# Designing a minibinder against VspR

VspR is a transcriptional regulator from Gammaproteobacteria, and the sequence used here may be one domain of it. Its site is largely helical, with nonpolar patches bordered by polar and charged side chains. The binder has 63 residues and two helices.

Target: MSQKVNMNVFLHAILVIKQMDDFSVIEAKDALLREHAEFTDSTEARKFIYRQLLRGVDKGLLKRTDLVDDGIKNVLYSKTEKFFASTIVPMKRGDKQKKSSSPKIIKQAPKTINYKALLEKELMTYEIDLNASIEEANEYKRLSSRFPELKEKLQQHQLQTKNQSVQLLGKVHALQKLLGYTVTGYQPC

Starting binder: SSSSLEEQERQLEERLERMLRLLKERMKETLRRMAGSSKSARRRVRRRFNRQIRFVEAILDTF

Structure prediction before any mutation:
Amino acid sequence: MSQKVNMNVFLHAILVIKQMDDFSVIEAKDALLREHAEFTDSTEARKFIYRQLLRGVDKGLLKRTDLVDDGIKNVLYSKTEKFFASTIVPMKRGDKQKKSSSPKIIKQAPKTINYKALLEKELMTYEIDLNASIEEANEYKRLSSRFPELKEKLQQHQLQTKNQSVQLLGKVHALQKLLGYTVTGYQPC
Amino acid sequence: SSSSLEEQERQLEERLERMLRLLKERMKETLRRMAGSSKSARRRVRRRFNRQIRFVEAILDTF
Repeated sequence: MSQKVNMNVFLHAILVIKQMDDFSVIEAKDALLREHAEFTDSTEARKFIYRQLLRGVDKGLLKRTDLVDDGIKNVLYSKTEKFFASTIVPMKRGDKQKKSSSPKIIKQAPKTINYKALLEKELMTYEIDLNASIEEANEYKRLSSRFPELKEKLQQHQLQTKNQSVQLLGKVHALQKLLGYTVTGYQPC
Repeated sequence: SSSSLEEQERQLEERLERMLRLLKERMKETLRRMAGSSKSARRRVRRRFNRQIRFVEAILDTF
């Protein structure tokens, strides 16, 4: 018979509904901001979910793993065997519901610039542009094969597009690193 | 000139091939250092490396 464990409704949404595993506090916070209108302030959402993650660790449902890769420290939260053996019951409330944390999260209009959401949008744009540039380079290759008389004319366009692809790759890498998504140690030497 | 463009293209291809080798070696080293980490954490790191590797490979395929 499975052990029943109460869990905050927002942490339940992250772990059970969205089935997230091996994630950072930042990734959990972004999921809250994207999916739950109750969260409008990025800093407060991060603090809230961080406390919920710590409670999950205290209950043995989550394990904290410290990653140090090329001098960059990342903390990941992973589901344990106890998590999978437990029946998770979502609860809207913990203790002390009248504490200031609830009104702060719900009451404030979104005045804070969410730089992470903006950076994620830019990353998506660069990835789209990178894929388009690669497709363009492939098209020039196809046209040069189909129409050999165009090869010399297309040669500069091919090189320009390949260089553009490498530049976009650099931008993607930089944003992934800033957002904590990339792996470290890449050096083009 | 056509000869100059071909040389620049070869140089770019060589740089990309070095980049690909470096990424693959960095992935192996990173995963080795994560021997004490969960299987899910290692899989996530592998996916992140493989995303970068696939972009480099896709660019190389245009050559």

At the start, binder helix 1 runs along target Q155, L159, K162 and V166, while helix 2 reaches target E127, L130, I134 and L169. All structures and changes in binding described here come from computation, not experiment. Each trial makes replacements in the parent, the best design so far.

## Trial 1: L5Q, R15L, S37Y

The combination of L5Q, R15L and S37Y is predicted to be harmful. In helix 1, binder L5 rests on target Q155 and Q156, whereas glutamine meets Q156 and L159 in a shifted pose. Binder position 15 loses a faint contact, and loop residue Y37 only grazes target Y186. Losing nonpolar surface at position 5 is a possible cause.

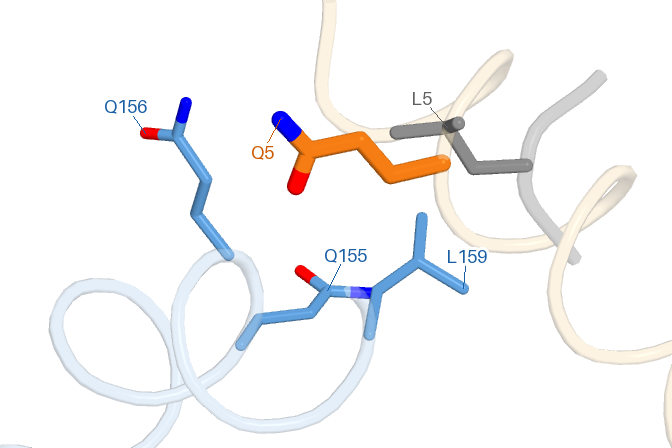
L5Q near target Q155, Q156 and L159, with the old side chain gray, the new one orange and target residues blue. The close-ups each come from a single predicted structure, whose polar contacts are dashed; some don't hold up in repeat predictions, and the text doesn't count them.

## Trial 2: L5Y, L22A, R26F

Together, L5Y, L22A and R26F are predicted to be harmless, though without benefit. The pose moves, and binder Y5 adds target L159 to leucine's contacts. Further along helix 1, A22 nearly loses target Y186, while F26 spreads over target V183, G185 and Y186. Gains and losses may cancel, and the parent stays.

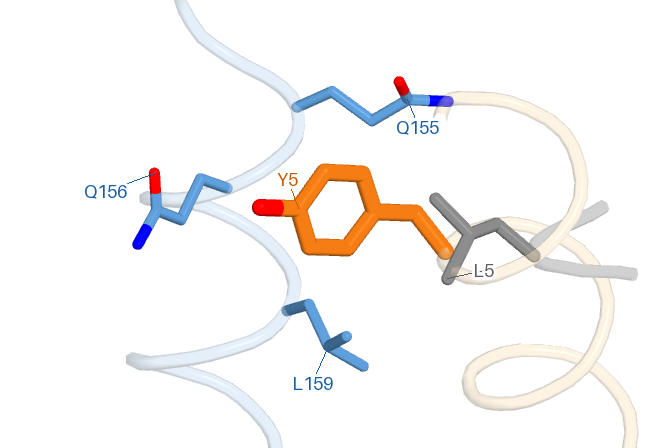
L5Y beside target Q155, Q156 and L159.

## Trial 3: Q52M, F55Y

The helix 2 pair Q52M and F55Y is computed to be favorable. Binder Q52 only brushes the target, but methionine settles against target L169, H173 and Q176. Binder Y55 keeps phenylalanine's contacts with target L130 and L169 and adds a hydrogen bond to target E127. Tyrosine plausibly suits this boundary between nonpolar and charged surface. Both replacements carry forward.

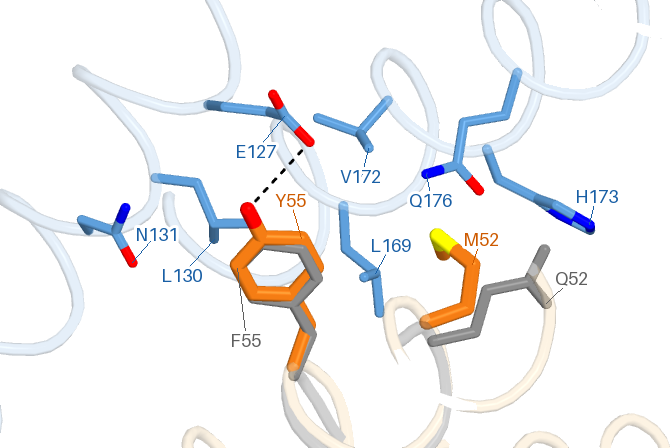
F55Y and Q52M among target E127, L130, L169, H173 and Q176.

## Trial 4: E6K, M52L

E6K with M52L is computed to be neutral, leaving the parent in place. Binder position 6 hardly reaches target Q155 with either charge. Leucine at binder position 52 retains only target H173, while binder M19 gains contact with that histidine and binder S2 recovers a hydrogen bond to target Q155. Methionine's longer reach appears dispensable here.

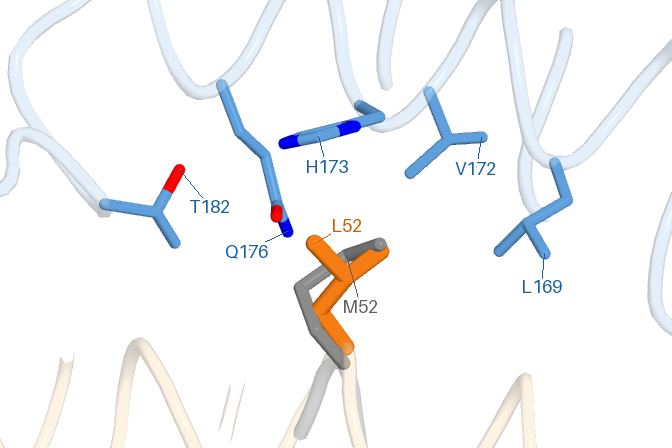
M52L near target L169, H173 and Q176, with the old binder laid onto the new pose.

## Trial 5: E9Y, R51I, T62I

E9Y, R51I and T62I are jointly predicted to be very harmful. Salt bridges disappear from both binder helices, between E9 and target K162 and between R51 and target E127. Binder Y9 hydrogen-bonds to the target backbone and I62 adds contact with target N138 in a shifted pose, but these apparently cannot replace the charge pairs.

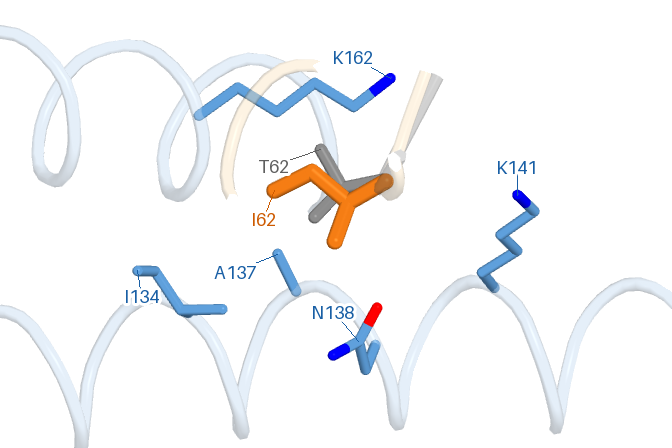
T62I near target A137, N138 and K162.

## Trial 6: R33E, Y55I, T62E

The set R33E, Y55I and T62E is computed to be strongly unfavorable. The variant cannot be placed reliably on the target, so its contacts are unknown. Binder R33 has no lasting contact to lose. Isoleucine cannot make binder Y55's hydrogen bond to target E127, and E62 brings a charge where threonine sits against target A137. Either could matter.

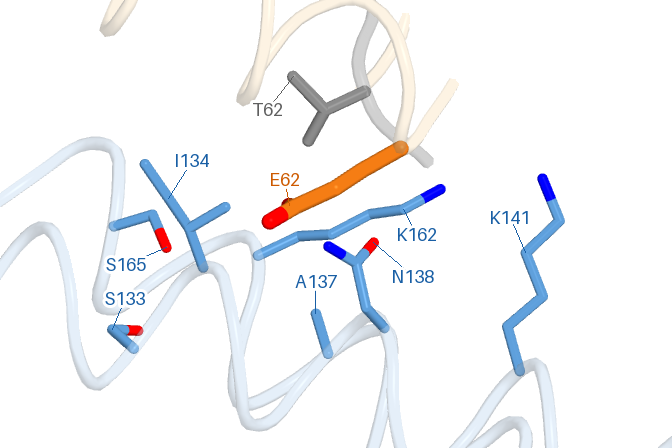
T62E with target I134, A137, K141 and K162.

## Trial 7: L5N, E9Y, T30I

Combining L5N, E9Y and T30I is predicted to be very harmful. Binder N5 gives up leucine's packing on target Q155, and Y9 again trades the salt bridge to target K162 for packing and backbone hydrogen bonds. Binder I30 reaches target V183 as the pose shifts. Both trials containing E9Y fare badly, suggesting that the charge matters, although neither isolates it.

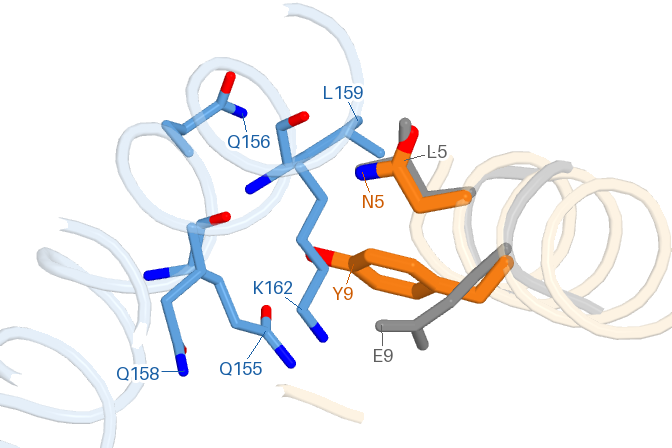
E9Y and L5N near target Q155, L159 and K162, with the old binder laid onto the new pose.

## Trial 8: E6Q, I59Y

E6Q and I59Y together are computed to be highly unfavorable. No dependable binding pose emerges. Binder position 6 is peripheral and has already tolerated lysine, so suspicion falls on I59, which fits against target I134, S165 and L169 in the parent. A tyrosine ring may be too large for that space.

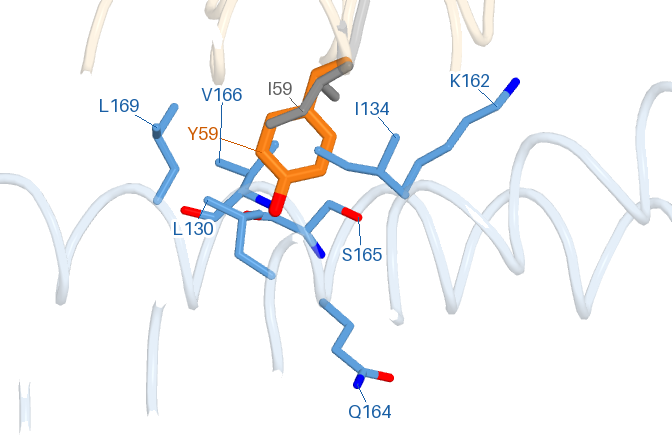
I59Y near target I134, S165 and L169, with the variant laid onto the parent's pose.

## Trial 9: M19F, R47M, V56T

M19F, R47M and V56T are predicted to be helpful as a group. In helix 1, binder F19 keeps methionine's contact with target L169 and extends to target H173, a plausible partner for an aromatic ring. Binder T56 touches target L169 as valine does, and position 47 has no persistent contact before or after. The ring is the likeliest contributor, and all three enter the parent.

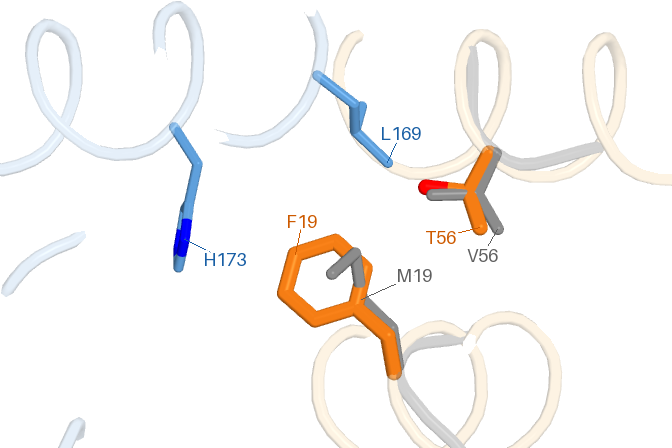
M19F and V56T beside target L169 and H173, with the old binder laid onto the new pose.

## Trial 10: I59L, T62L

The pair I59L and T62L is computed to be unfavorable. At the end of helix 2, binder L59 adds target V166 and L62 adds target N138, with the old contacts retained. The contact changes alone do not explain the result. The pose shifts, perhaps because leucine's shape fits less well than the original β-branched side chains.

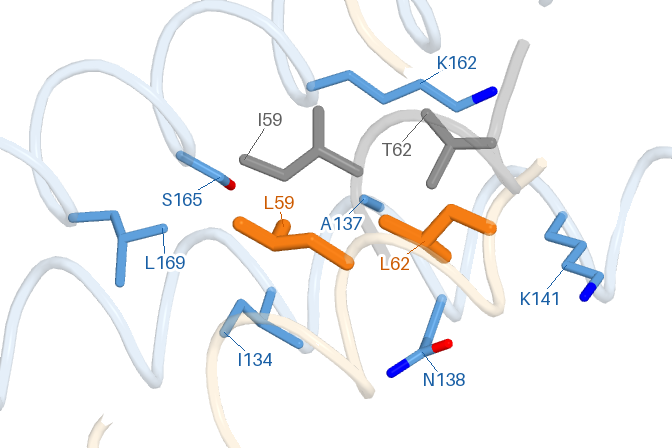
I59L and T62L among target I134, A137, N138, S165 and L169.

## Trial 11: Q8N, E9I

Q8N plus E9I is predicted to be harmful. Binder position 8 still lies against target L159. Isoleucine at binder position 9 also meets that leucine, but cannot form glutamate's salt bridge with target K162. Another uncharged residue here thus accompanies a setback, strengthening the case for an acid.

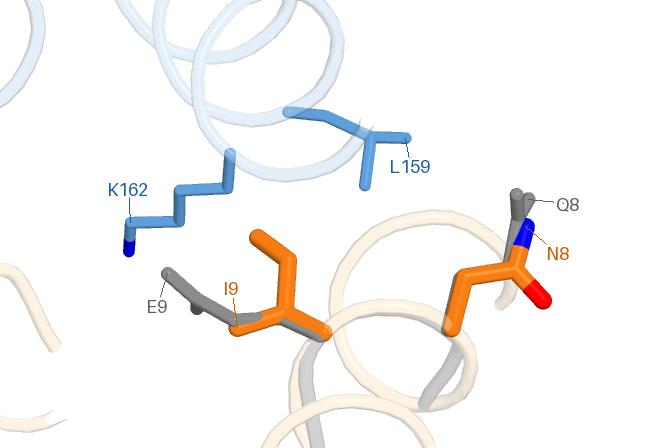
E9I and Q8N near target L159 and K162, with the old binder laid onto the new pose.

## Trial 12: L5I, R48N

Making L5I and R48N is computed to be favorable. Binder I5 keeps leucine's contacts with target Q155, Q156 and L159. In helix 2, N48 rests on target Y181 as arginine does, and its short amide side chain accompanies new hydrogen bonds to target Q19 and the Y181 backbone. The pose shifts, bringing binder R43 onto target F84 and binder R44 onto target Q19. These contacts may explain the gain, and both replacements are kept.

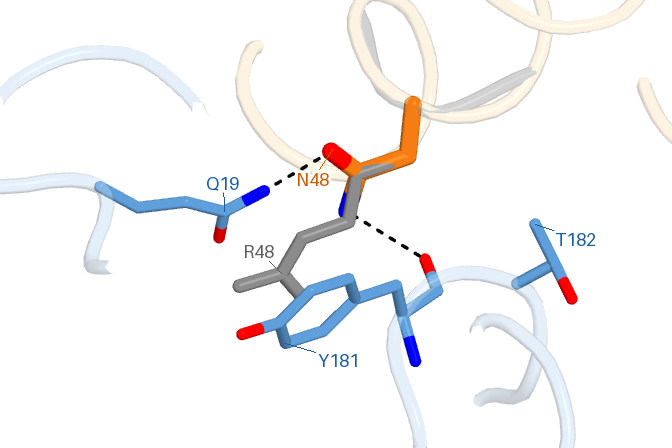
R48N near target Q19, Y181 and T182, with the old binder laid onto the new pose.

## Trial 13: R43S, R54Q

R43S and R54Q are predicted to be harmless but no improvement, so the parent stands. Binder S43 nearly loses target F84. Binder Q54 keeps contact with target T87 but drops arginine's hydrogen bonds to target S2 and the backbone of target F84, A85 and S86. Extensive as that network looks, it seems expendable.

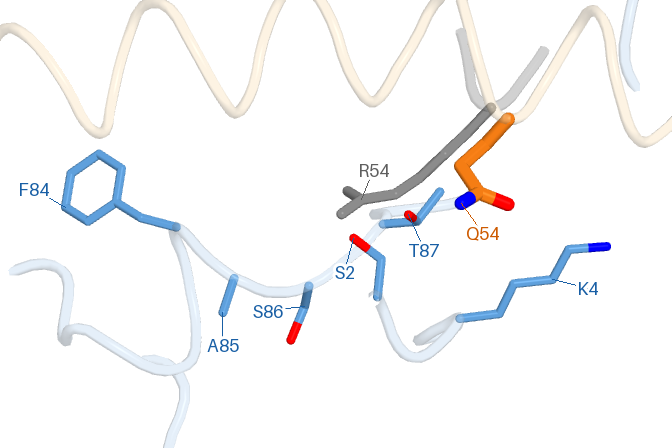
R54Q near target S2, F84, A85, S86 and T87.

## Trial 14: F49H, Y55F

Pairing F49H with Y55F is computed to be unfavorable. Binder F55 still covers target E127 and L130 but lacks the hydroxyl that bonds to target E127 and N131. Binder position 49 moves from target T182 to V183, and the altered pose puts binder R44 near the like charge of target K116. The hydroxyl probably matters, though H49 may share the blame.

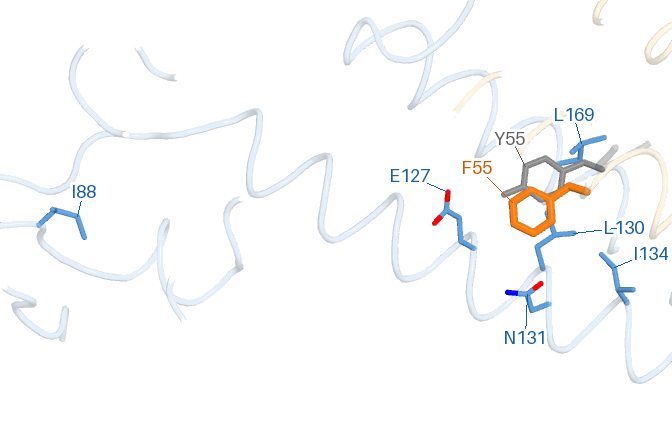
Y55F beside target E127, L130 and N131.

## Trial 15: F19L, R54K, F63L

The combination of F19L, R54K and F63L is predicted to be severely harmful. Binder L19 keeps target L169 but loses H173, K54 has no stable contact, and the terminal L63 still meets target K162. Since glutamine at position 54 sheds the same hydrogen bonds without evident cost, losing the ring at position 19 is a more plausible cause.

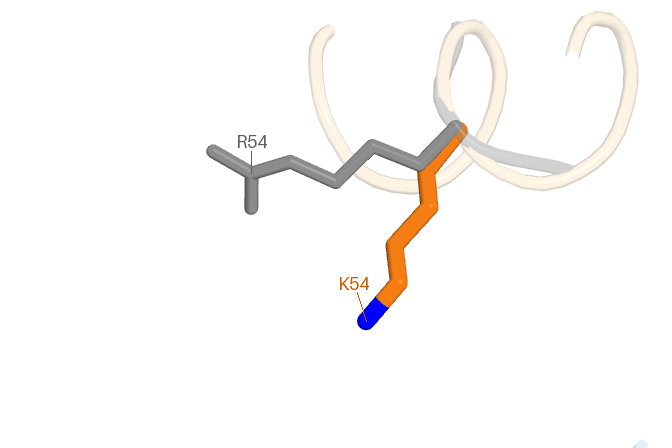
R54K with the old binder laid onto the new pose and no target residue close enough to draw.

## Trial 16: F19Y, T56K

F19Y with T56K is computed to be strongly unfavorable. Binder Y19 loses phenylalanine's contacts with target L169 and H173, so an aromatic ring alone appears insufficient. Binder K56 still touches target L169, but puts a long, charged side chain beside that nonpolar residue. Either the hydroxyl or the charge could be hard to accommodate.

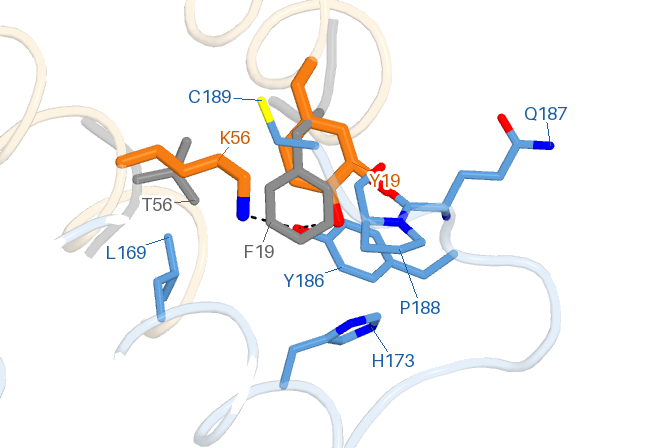
F19Y and T56K near target L169, H173 and Y186.

## Trial 17: Q8E, R43A

Q8E and R43A are predicted to be harmless, with no gain to carry forward. Binder E8 lies on target L159 as glutamine does. Binder A43 only skims target F84, like the earlier serine, suggesting that arginine's contact there contributes little.

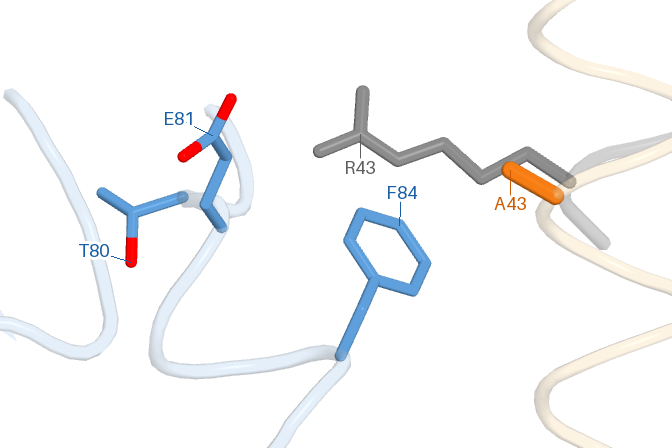
R43A near target T80, E81 and F84.

## Trial 18: Q8R, F49T, T56V

Together, Q8R, F49T and T56V are predicted to be harmful. Binder R8 and V56 keep their contacts with target L159 and L169, respectively. Binder T49 only brushes target Y181, T182 and V183, whereas phenylalanine sits against T182. As in the F49H variant, the pose shifts and binder R43 and R44 lose their contacts with target F84 and Q19, hinting that F49 helps seat helix 2.

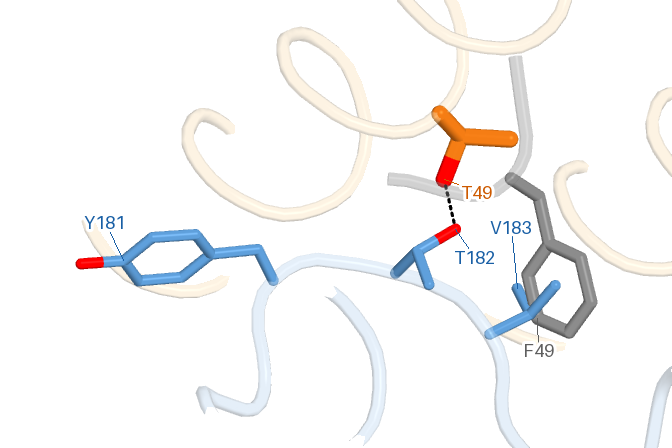
F49T beside target Y181, T182 and V183.

## The resulting design

The overall best is the design from trial 12, carrying L5I, M19F, R47M, N48 in place of R48, Q52M, F55Y and V56T. It is predicted to bind far better than the start, with a confidently modelled interface in which binder M47 now meets target Q19, F83 and F84.

Final binder: SSSSIEEQERQLEERLERFLRLLKERMKETLRRMAGSSKSARRRVRMNFNRMIRYTEAILDTF

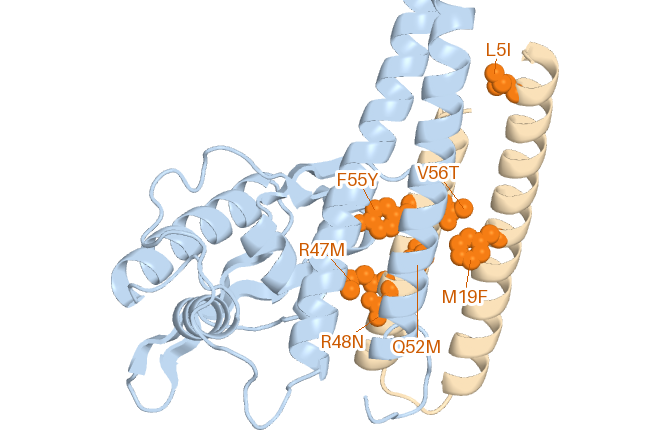
The final complex, with the target pale blue, the binder pale orange and side chains that differ from the start as orange spheres.

## What VspR wants from a binder

Most replacements are tested in groups, so single-position preferences are inferences. The predictions favor a nonpolar center around target I134, L169 and H173, supplied by binder F19, I59 and M52, although leucine is tolerated at 52. A small residue suits binder position 56, and a hydrophobic one suits position 5 near target L159.

Around that center, the predictions favor matched polar groups: binder Y55 bonding to target E127 and N131, N48 to target Q19 and Y181, and salt bridges from binder E9 to target K162 and binder R51 to target E127. Binder F49 and T62 are best retained, while positions 6 and 43 appear permissive.

The changes to avoid, on these predictions, are trading the salt bridges for packing, putting amide side chains at binder position 5, adding a hydroxyl at 19 or a charge at 56, and introducing bulk at 59 or 62.